The binder covers a small patch of the bacterial protein TonB, where a helix, the end of a strand and neighboring loops present nonpolar side chains among arginines and polar amides. The binder itself is a helical miniprotein of 63 residues. All structures and binding effects described here are predictions, obtained by evaluating modelled interfaces rather than by measurement.

The target sequence is MKLNQPSRVLPRRFENTAPARPISSTASATSKPAVSVPTGPRALSRNQPQYPARAQALRIEGRVKVKFDVTSAGRVENVQILSAQPANMFEREVKNAMRKWRYEAGKPGSGLVVNIIFRLNGTAQIE

The starting binder sequence is QSIVERYIAKIFMTAGVAGMFALFDRAEREMVRRDPSLRAEFREKREILRREFPDERREYRRQ

Structure prediction before any mutation:
Amino acid sequence: MKLNQPSRVLPRRFENTAPARPISSTASATSKPAVSVPTGPRALSRNQPQYPARAQALRIEGRVKVKFDVTSAGRVENVQILSAQPANMFEREVKNAMRKWRYEAGKPGSGLVVNIIFRLNGTAQIE
Amino acid sequence: QSIVERYIAKIFMTAGVAGMFALFDRAEREMVRRDPSLRAEFREKREILRREFPDERREYRRQ
Repeated sequence: MKLNQPSRVLPRRFENTAPARPISSTASATSKPAVSVPTGPRALSRNQPQYPARAQALRIEGRVKVKFDVTSAGRVENVQILSAQPANMFEREVKNAMRKWRYEAGKPGSGLVVNIIFRLNGTAQIE
Repeated sequence: QSIVERYIAKIFMTAGVAGMFALFDRAEREMVRRDPSLRAEFREKREILRREFPDERREYRRQ
């Protein structure tokens, strides 16, 4: 703009609307394996469920899909197992871990869903 | 993962915990008949199942 001049123009000017701080948009440091749209509260701490000793001894893998709410204080409530394969194997460890999960405060959510996958080659994966 | 372990996992995925002793014993009889070398592994896994699922073992009554 040349100068503008006036109309506006200057770009403004300052607006600095430097959205220059979208640095948090870089996936390089914090991206999870699957890129998901951050539409709910961000997890601050999600400890992994322990692998149940009986499943480990039998070398059984599994998966659990859970639905839960996050309070304005960032805590998990209303944990509901939507599916578990196999049934009656991993659910307790999932619930025990989720009691310790913490999400950002001020962004409560309901009906959030995660999948937790237990593989013999490592710790449980939270998706 | 051994063939015995894969079959145990399949039992749990299809029948769950309540029915697994009956299916395990059937699988043991059939697979050991065809391959006696599997007997030791089936015995080992049966002891784990008996230890880890005591209520289901009592319900089954054949252990």

At the outset, the binder's first helix lays Phe12 against target Leu58, Ile60, Pro86 and Met89, and Met13 against target Gln85 and Pro86. Binder Glu5 forms a salt bridge with target Arg59, whose backbone is hydrogen-bonded to binder Gln1. Val17, in the second helix, rests on target Asn88. From the third helix and the following loop, Ile48, Leu49, Glu52 and Phe53 cover target Arg54, Ala57, Leu58 and Met89. Each step alters the working design, the best found up to that point, and is compared with it. Swaps always refer to binder residues.

The first swap, Phe53Glu, gives a large predicted loss and is discarded. The loop phenylalanine lies against target Arg54, Leu58 and Met89, whereas the glutamate variant cannot be placed reliably on the target. Although glutamate could pair with an arginine, it probably serves poorly where a ring covers leucine and methionine.

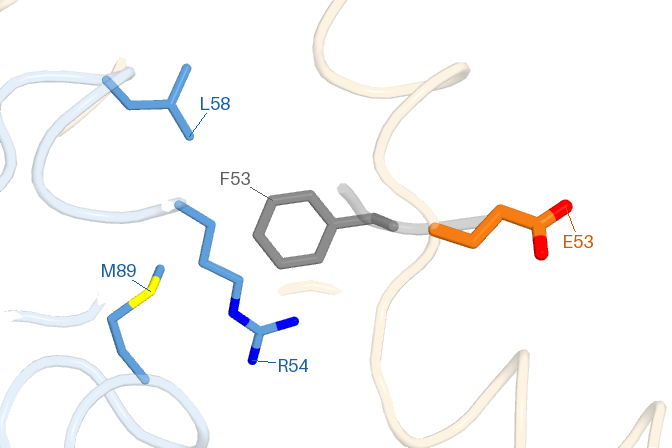
Phe53Glu is overlaid on the earlier pose beside target Arg54, Leu58 and Met89, with the old side chain gray, the new one orange and target residues blue. Throughout, dashed lines are the polar contacts of just the one model drawn; only those that persist from model to model count as bonds in the text.

With Thr14Ile, predicted affinity falls, so threonine stays. Neither side chain at this first-helix position keeps a consistent contact with TonB, and the interface offers no explanation.

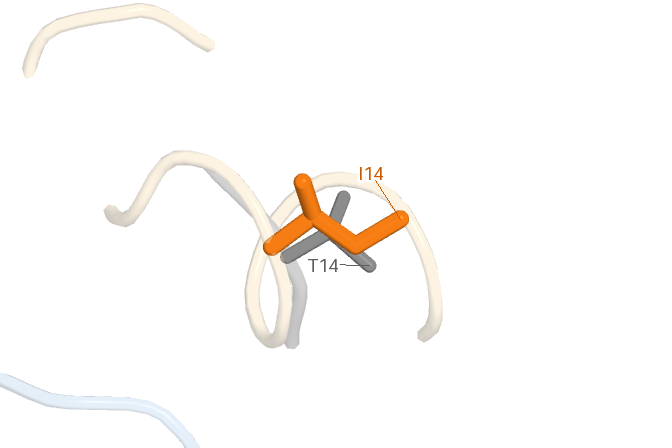
Thr14Ile is shown with no target residue near enough to draw.

Ala9Ile is also expected to reduce affinity and is dropped. Alanine, in the first helix, only grazes target Ile60, and with isoleucine the binding pose becomes uncertain. There may be too little room for a branched side chain.

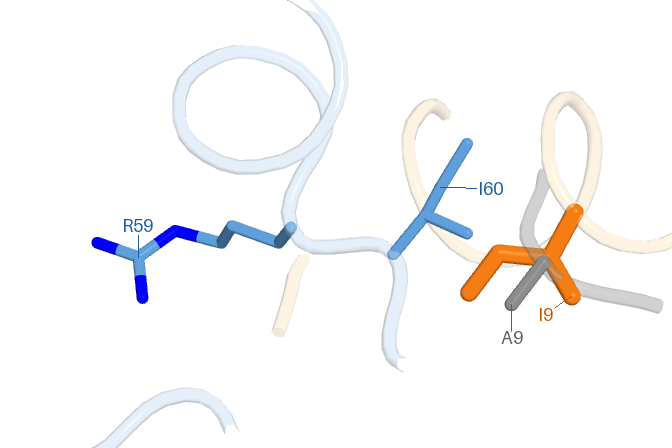
Ala9Ile is shown with target Arg59 and Ile60.

Arg62Ala leaves predicted affinity essentially unchanged and is not adopted. The position lies in the binder's tail, where neither residue engages the target steadily.

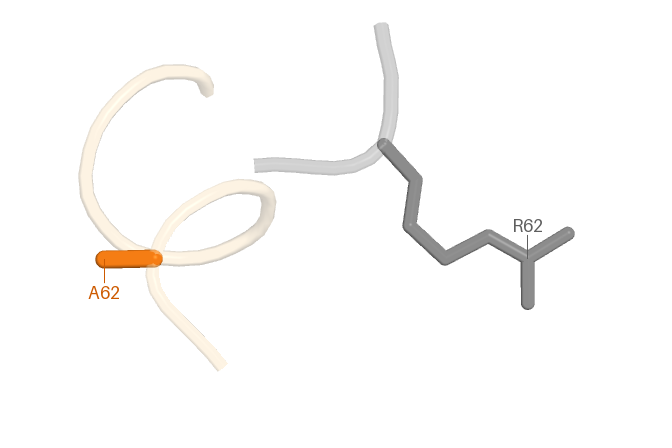
Arg62Ala is shown with the old binder overlaid on the new pose and no target residue within drawing range.

Phe53Tyr is computed to be unfavorable, and phenylalanine remains. The original fit against target Arg54, Leu58 and Met89 gives way to a complex with no dependable pose. Tyrosine preserves the ring and costs less than glutamate, but its hydroxyl may be too polar or too bulky for this spot.

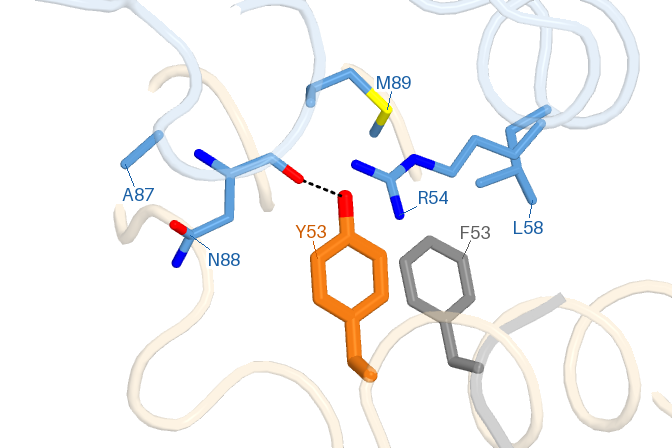
Phe53Tyr is shown among target Arg54, Leu58, Ala87, Asn88 and Met89.

Met20Ala brings a predicted gain and enters the working design. This second-helix position has no lasting target contact before or after the swap. Elsewhere, binder Glu56 gains a salt bridge to target Arg54, while binder Leu49 loses its contact with target Leu58. The smaller side chain may act indirectly by letting the helices settle differently.

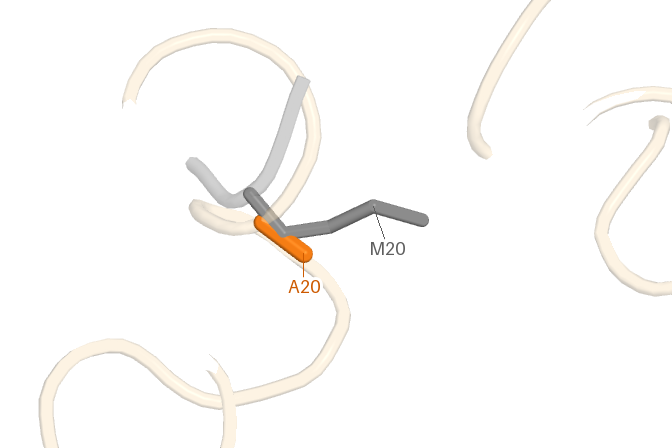
Met20Ala is shown without target residues, none being close enough.

Predicted affinity rises again with Met13Asn+Phe21Pro, and both swaps are kept. Asn13 still meets target Gln85 but gives up methionine's contact with Pro86, while position 21, in the second helix, makes no steady contact as either residue. Binder Leu49 returns to target Leu58, and the Glu56 salt bridge disappears. An amide is a plausible neighbor for glutamine, and proline could reshape the helix, but the benefit cannot be assigned to either swap.

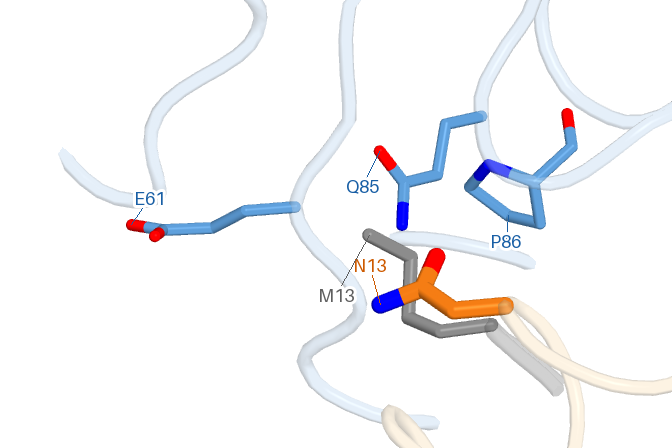
Met13Asn is shown with target Glu61, Gln85 and Pro86.

Val17Pro yields a large predicted gain and is carried forward. Proline rests on target Asn88 just as valine does, so a new partner does not account for the result. Proline restricts the backbone and is often well suited to the beginning of a helix; here it may hold the second helix in a shape that fits the target loop.

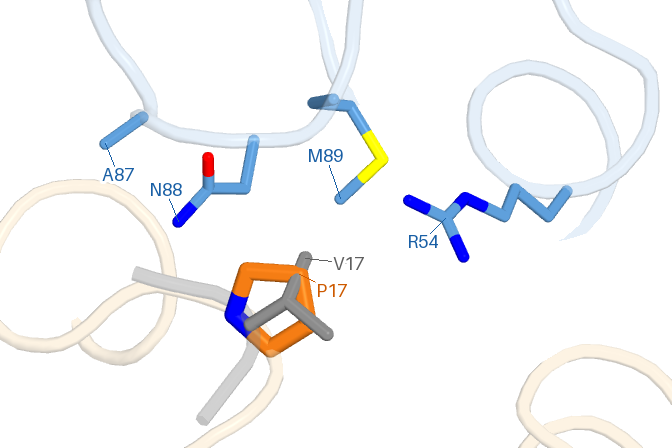
Val17Pro is shown beside target Arg54, Ala87, Asn88 and Met89.

Leu49Met+Arg57Trp makes little difference to predicted affinity, and neither swap is retained. Methionine takes over leucine's contact with target Leu58, which binder Ile8 now also reaches. Binder loop position 57 has no regular target partner as arginine or tryptophan. The pair could be individually neutral or could cancel out.

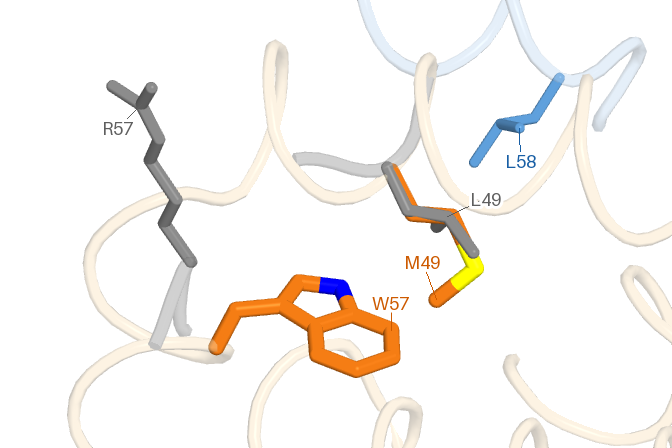
Leu49Met+Arg57Trp is shown with target Leu58, the old binder overlaid on the new pose.

With Glu5Leu, predicted affinity decreases sharply, and the swap is rejected. Glutamate both lies along target Arg59 and pairs with its charge, whereas the leucine variant has no reliable pose. Leucine offers nonpolar surface but cannot form the salt bridge, which suggests that the charge matters.

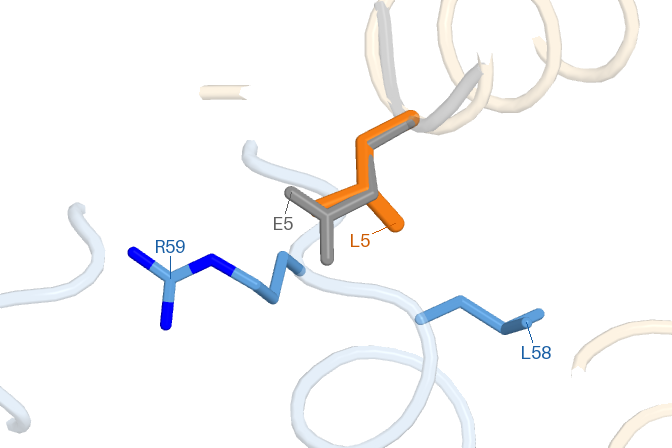
Glu5Leu is overlaid on the earlier pose beside target Leu58 and Arg59.

Glu5Thr+Pro17Phe is likewise computed to be strongly unfavorable and is set aside. The working design's contacts with target Arg59 and Asn88 give way to an uncertain pose. Threonine lacks glutamate's charge and reach, and phenylalanine replaces a compact, rigid residue with a bulky one. Either or both could be responsible.

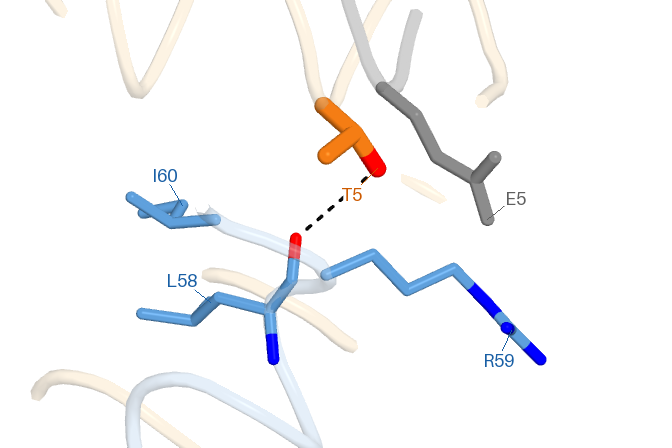
Glu5Thr is shown with target Leu58, Arg59 and Ile60.

A large predicted loss follows Pro17Ser+Leu49Val, so the working design stands. Serine keeps the contact with target Asn88 and adds hydrogen bonds to the backbone of Ala87 and Asn88, while valine still touches target Leu58. Additional hydrogen bonds therefore do not guarantee a better prediction. Lost rigidity at position 17 or shorter reach at position 49 may outweigh them, though this step cannot separate the two.

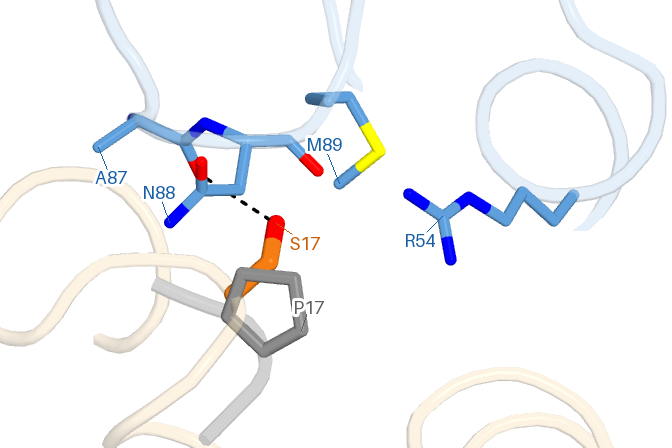
Pro17Ser is shown beside target Arg54, Ala87, Asn88 and Met89.

Glu5Asp is expected to reduce affinity and is not kept. Aspartate preserves the salt bridge to target Arg59 but no longer packs against that residue, and binder Ile8 picks up a contact with target Leu58. The loss is milder than with leucine, consistent with charge mattering most and glutamate's extra carbon improving the fit.

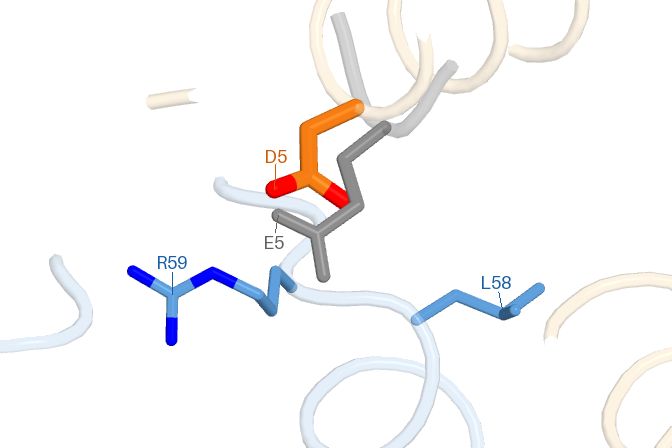
Glu5Asp is shown with target Leu58 and Arg59.

Predicted affinity falls with Arg43Ala, leaving arginine in place. Neither residue at this third-helix position contacts TonB consistently. A role in stabilizing the binder is possible, but the target contacts do not reveal the cause.

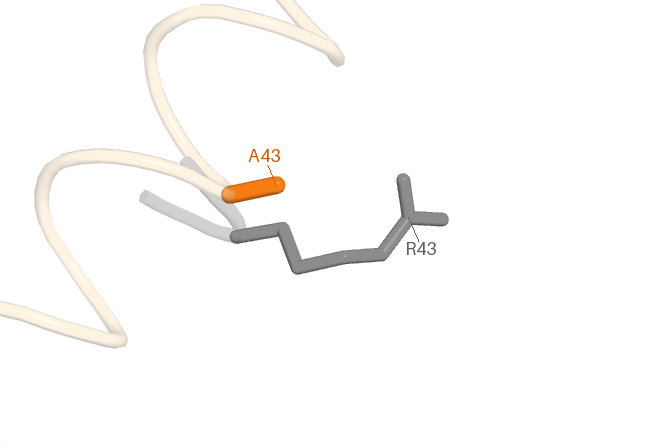
Arg43Ala is shown with no target residue close enough to appear.

Glu5Asp+Glu52Asp produces a large predicted loss and is discarded. Asp5 both touches and forms a salt bridge with target Arg59 in this model, and Asp52, like the glutamate it replaces, lies against target Arg54. Binder Leu49 leaves target Leu58, binder Lys45 meets it, and binder Ile8 reaches target Ile60. Because the loss exceeds that of Glu5Asp alone, shortening position 52 appears to add a cost in this setting, perhaps by shifting the third helix.

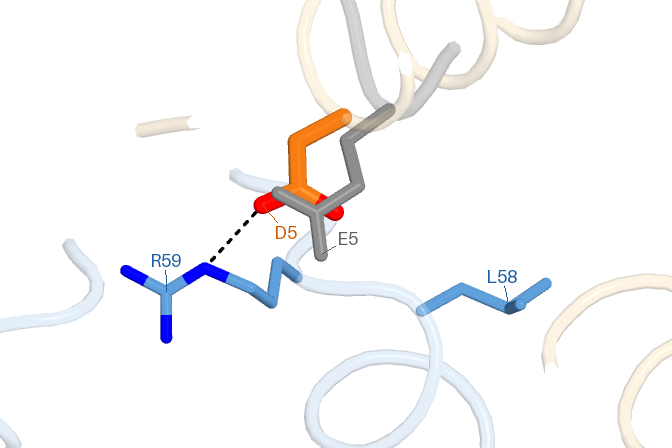
Glu5Asp, from the paired swap, is shown beside target Leu58 and Arg59.

On its own, Leu49Met is computed to be unfavorable, and leucine is retained. Both residues contact target Leu58, so the difference may lie in fit, with branched leucine sitting more snugly than flexible methionine. The earlier neutral pairing hints that Arg57Trp offsets this cost, although that swap is not examined alone.

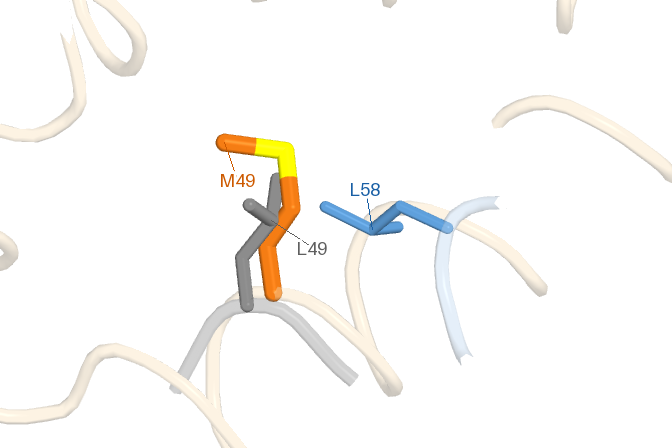
Leu49Met is shown with target Leu58.

For Asn13Met+Phe53Trp, predicted affinity decreases steeply, and neither swap is adopted. Methionine regains target Pro86 alongside Gln85, and tryptophan meets the same Arg54, Leu58 and Met89 as phenylalanine. The larger ring may fit poorly, or asparagine may be preferable at position 13, but the contacts do not decide between these readings.

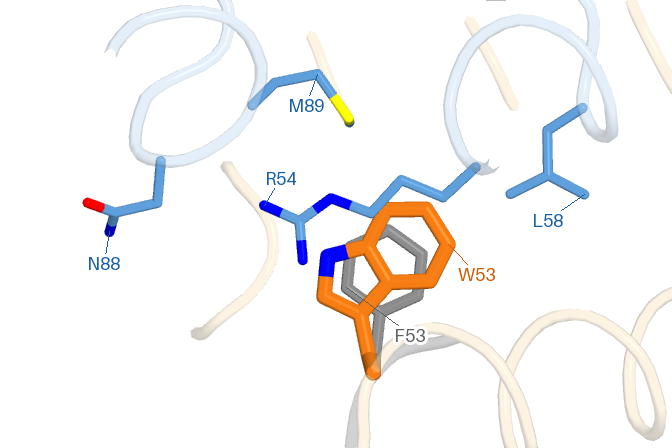
Phe53Trp is shown with target Arg54, Leu58, Asn88 and Met89, the old binder overlaid on the new pose.

The best design overall carries Met13Asn+Val17Pro+Met20Ala+Phe21Pro. It has a confidently modelled interface and a large predicted gain in affinity over the start.

Its sequence is QSIVERYIAKIFNTAGPAGAPALFDRAEREMVRRDPSLRAEFREKREILRREFPDERREYRRQ

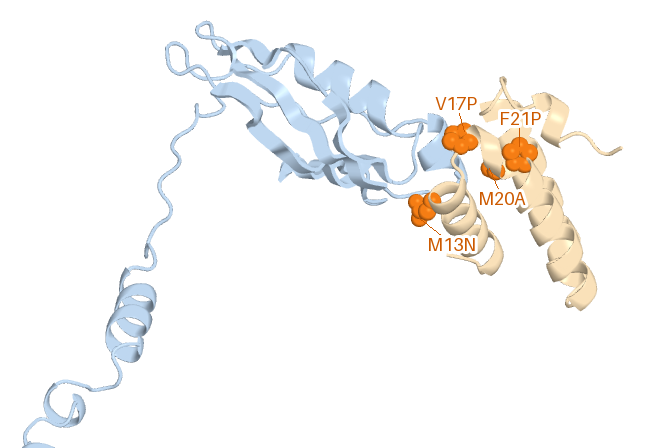
The final complex shows the target in pale blue, the binder in pale orange and side chains that differ from the start as orange spheres.

For this surface of TonB, the predictions favor a nonpolar center flanked by acidic side chains. Binder Phe12 covers target Leu58, Ile60, Pro86 and Met89, and binder Ile48 adds packing on Leu58, although neither position is varied. Leucine is preferred at position 49, also against Leu58, and phenylalanine at position 53, against Arg54, Leu58 and Met89. Glutamate's charge and length suit position 5, opposite target Arg59, and glutamate also appears preferable at position 52, beside Arg54. Proline is favored at position 17 against target Asn88, as is alanine at position 20, away from direct contact. Asn13, beside target Gln85, and Pro21 are supported only as a pair.

The predictions argue against removing or shortening the acid at position 5, adding polarity at position 53, or placing isoleucine at position 9. They also favor keeping Thr14 and Arg43, which matter despite having no steady contact with the target.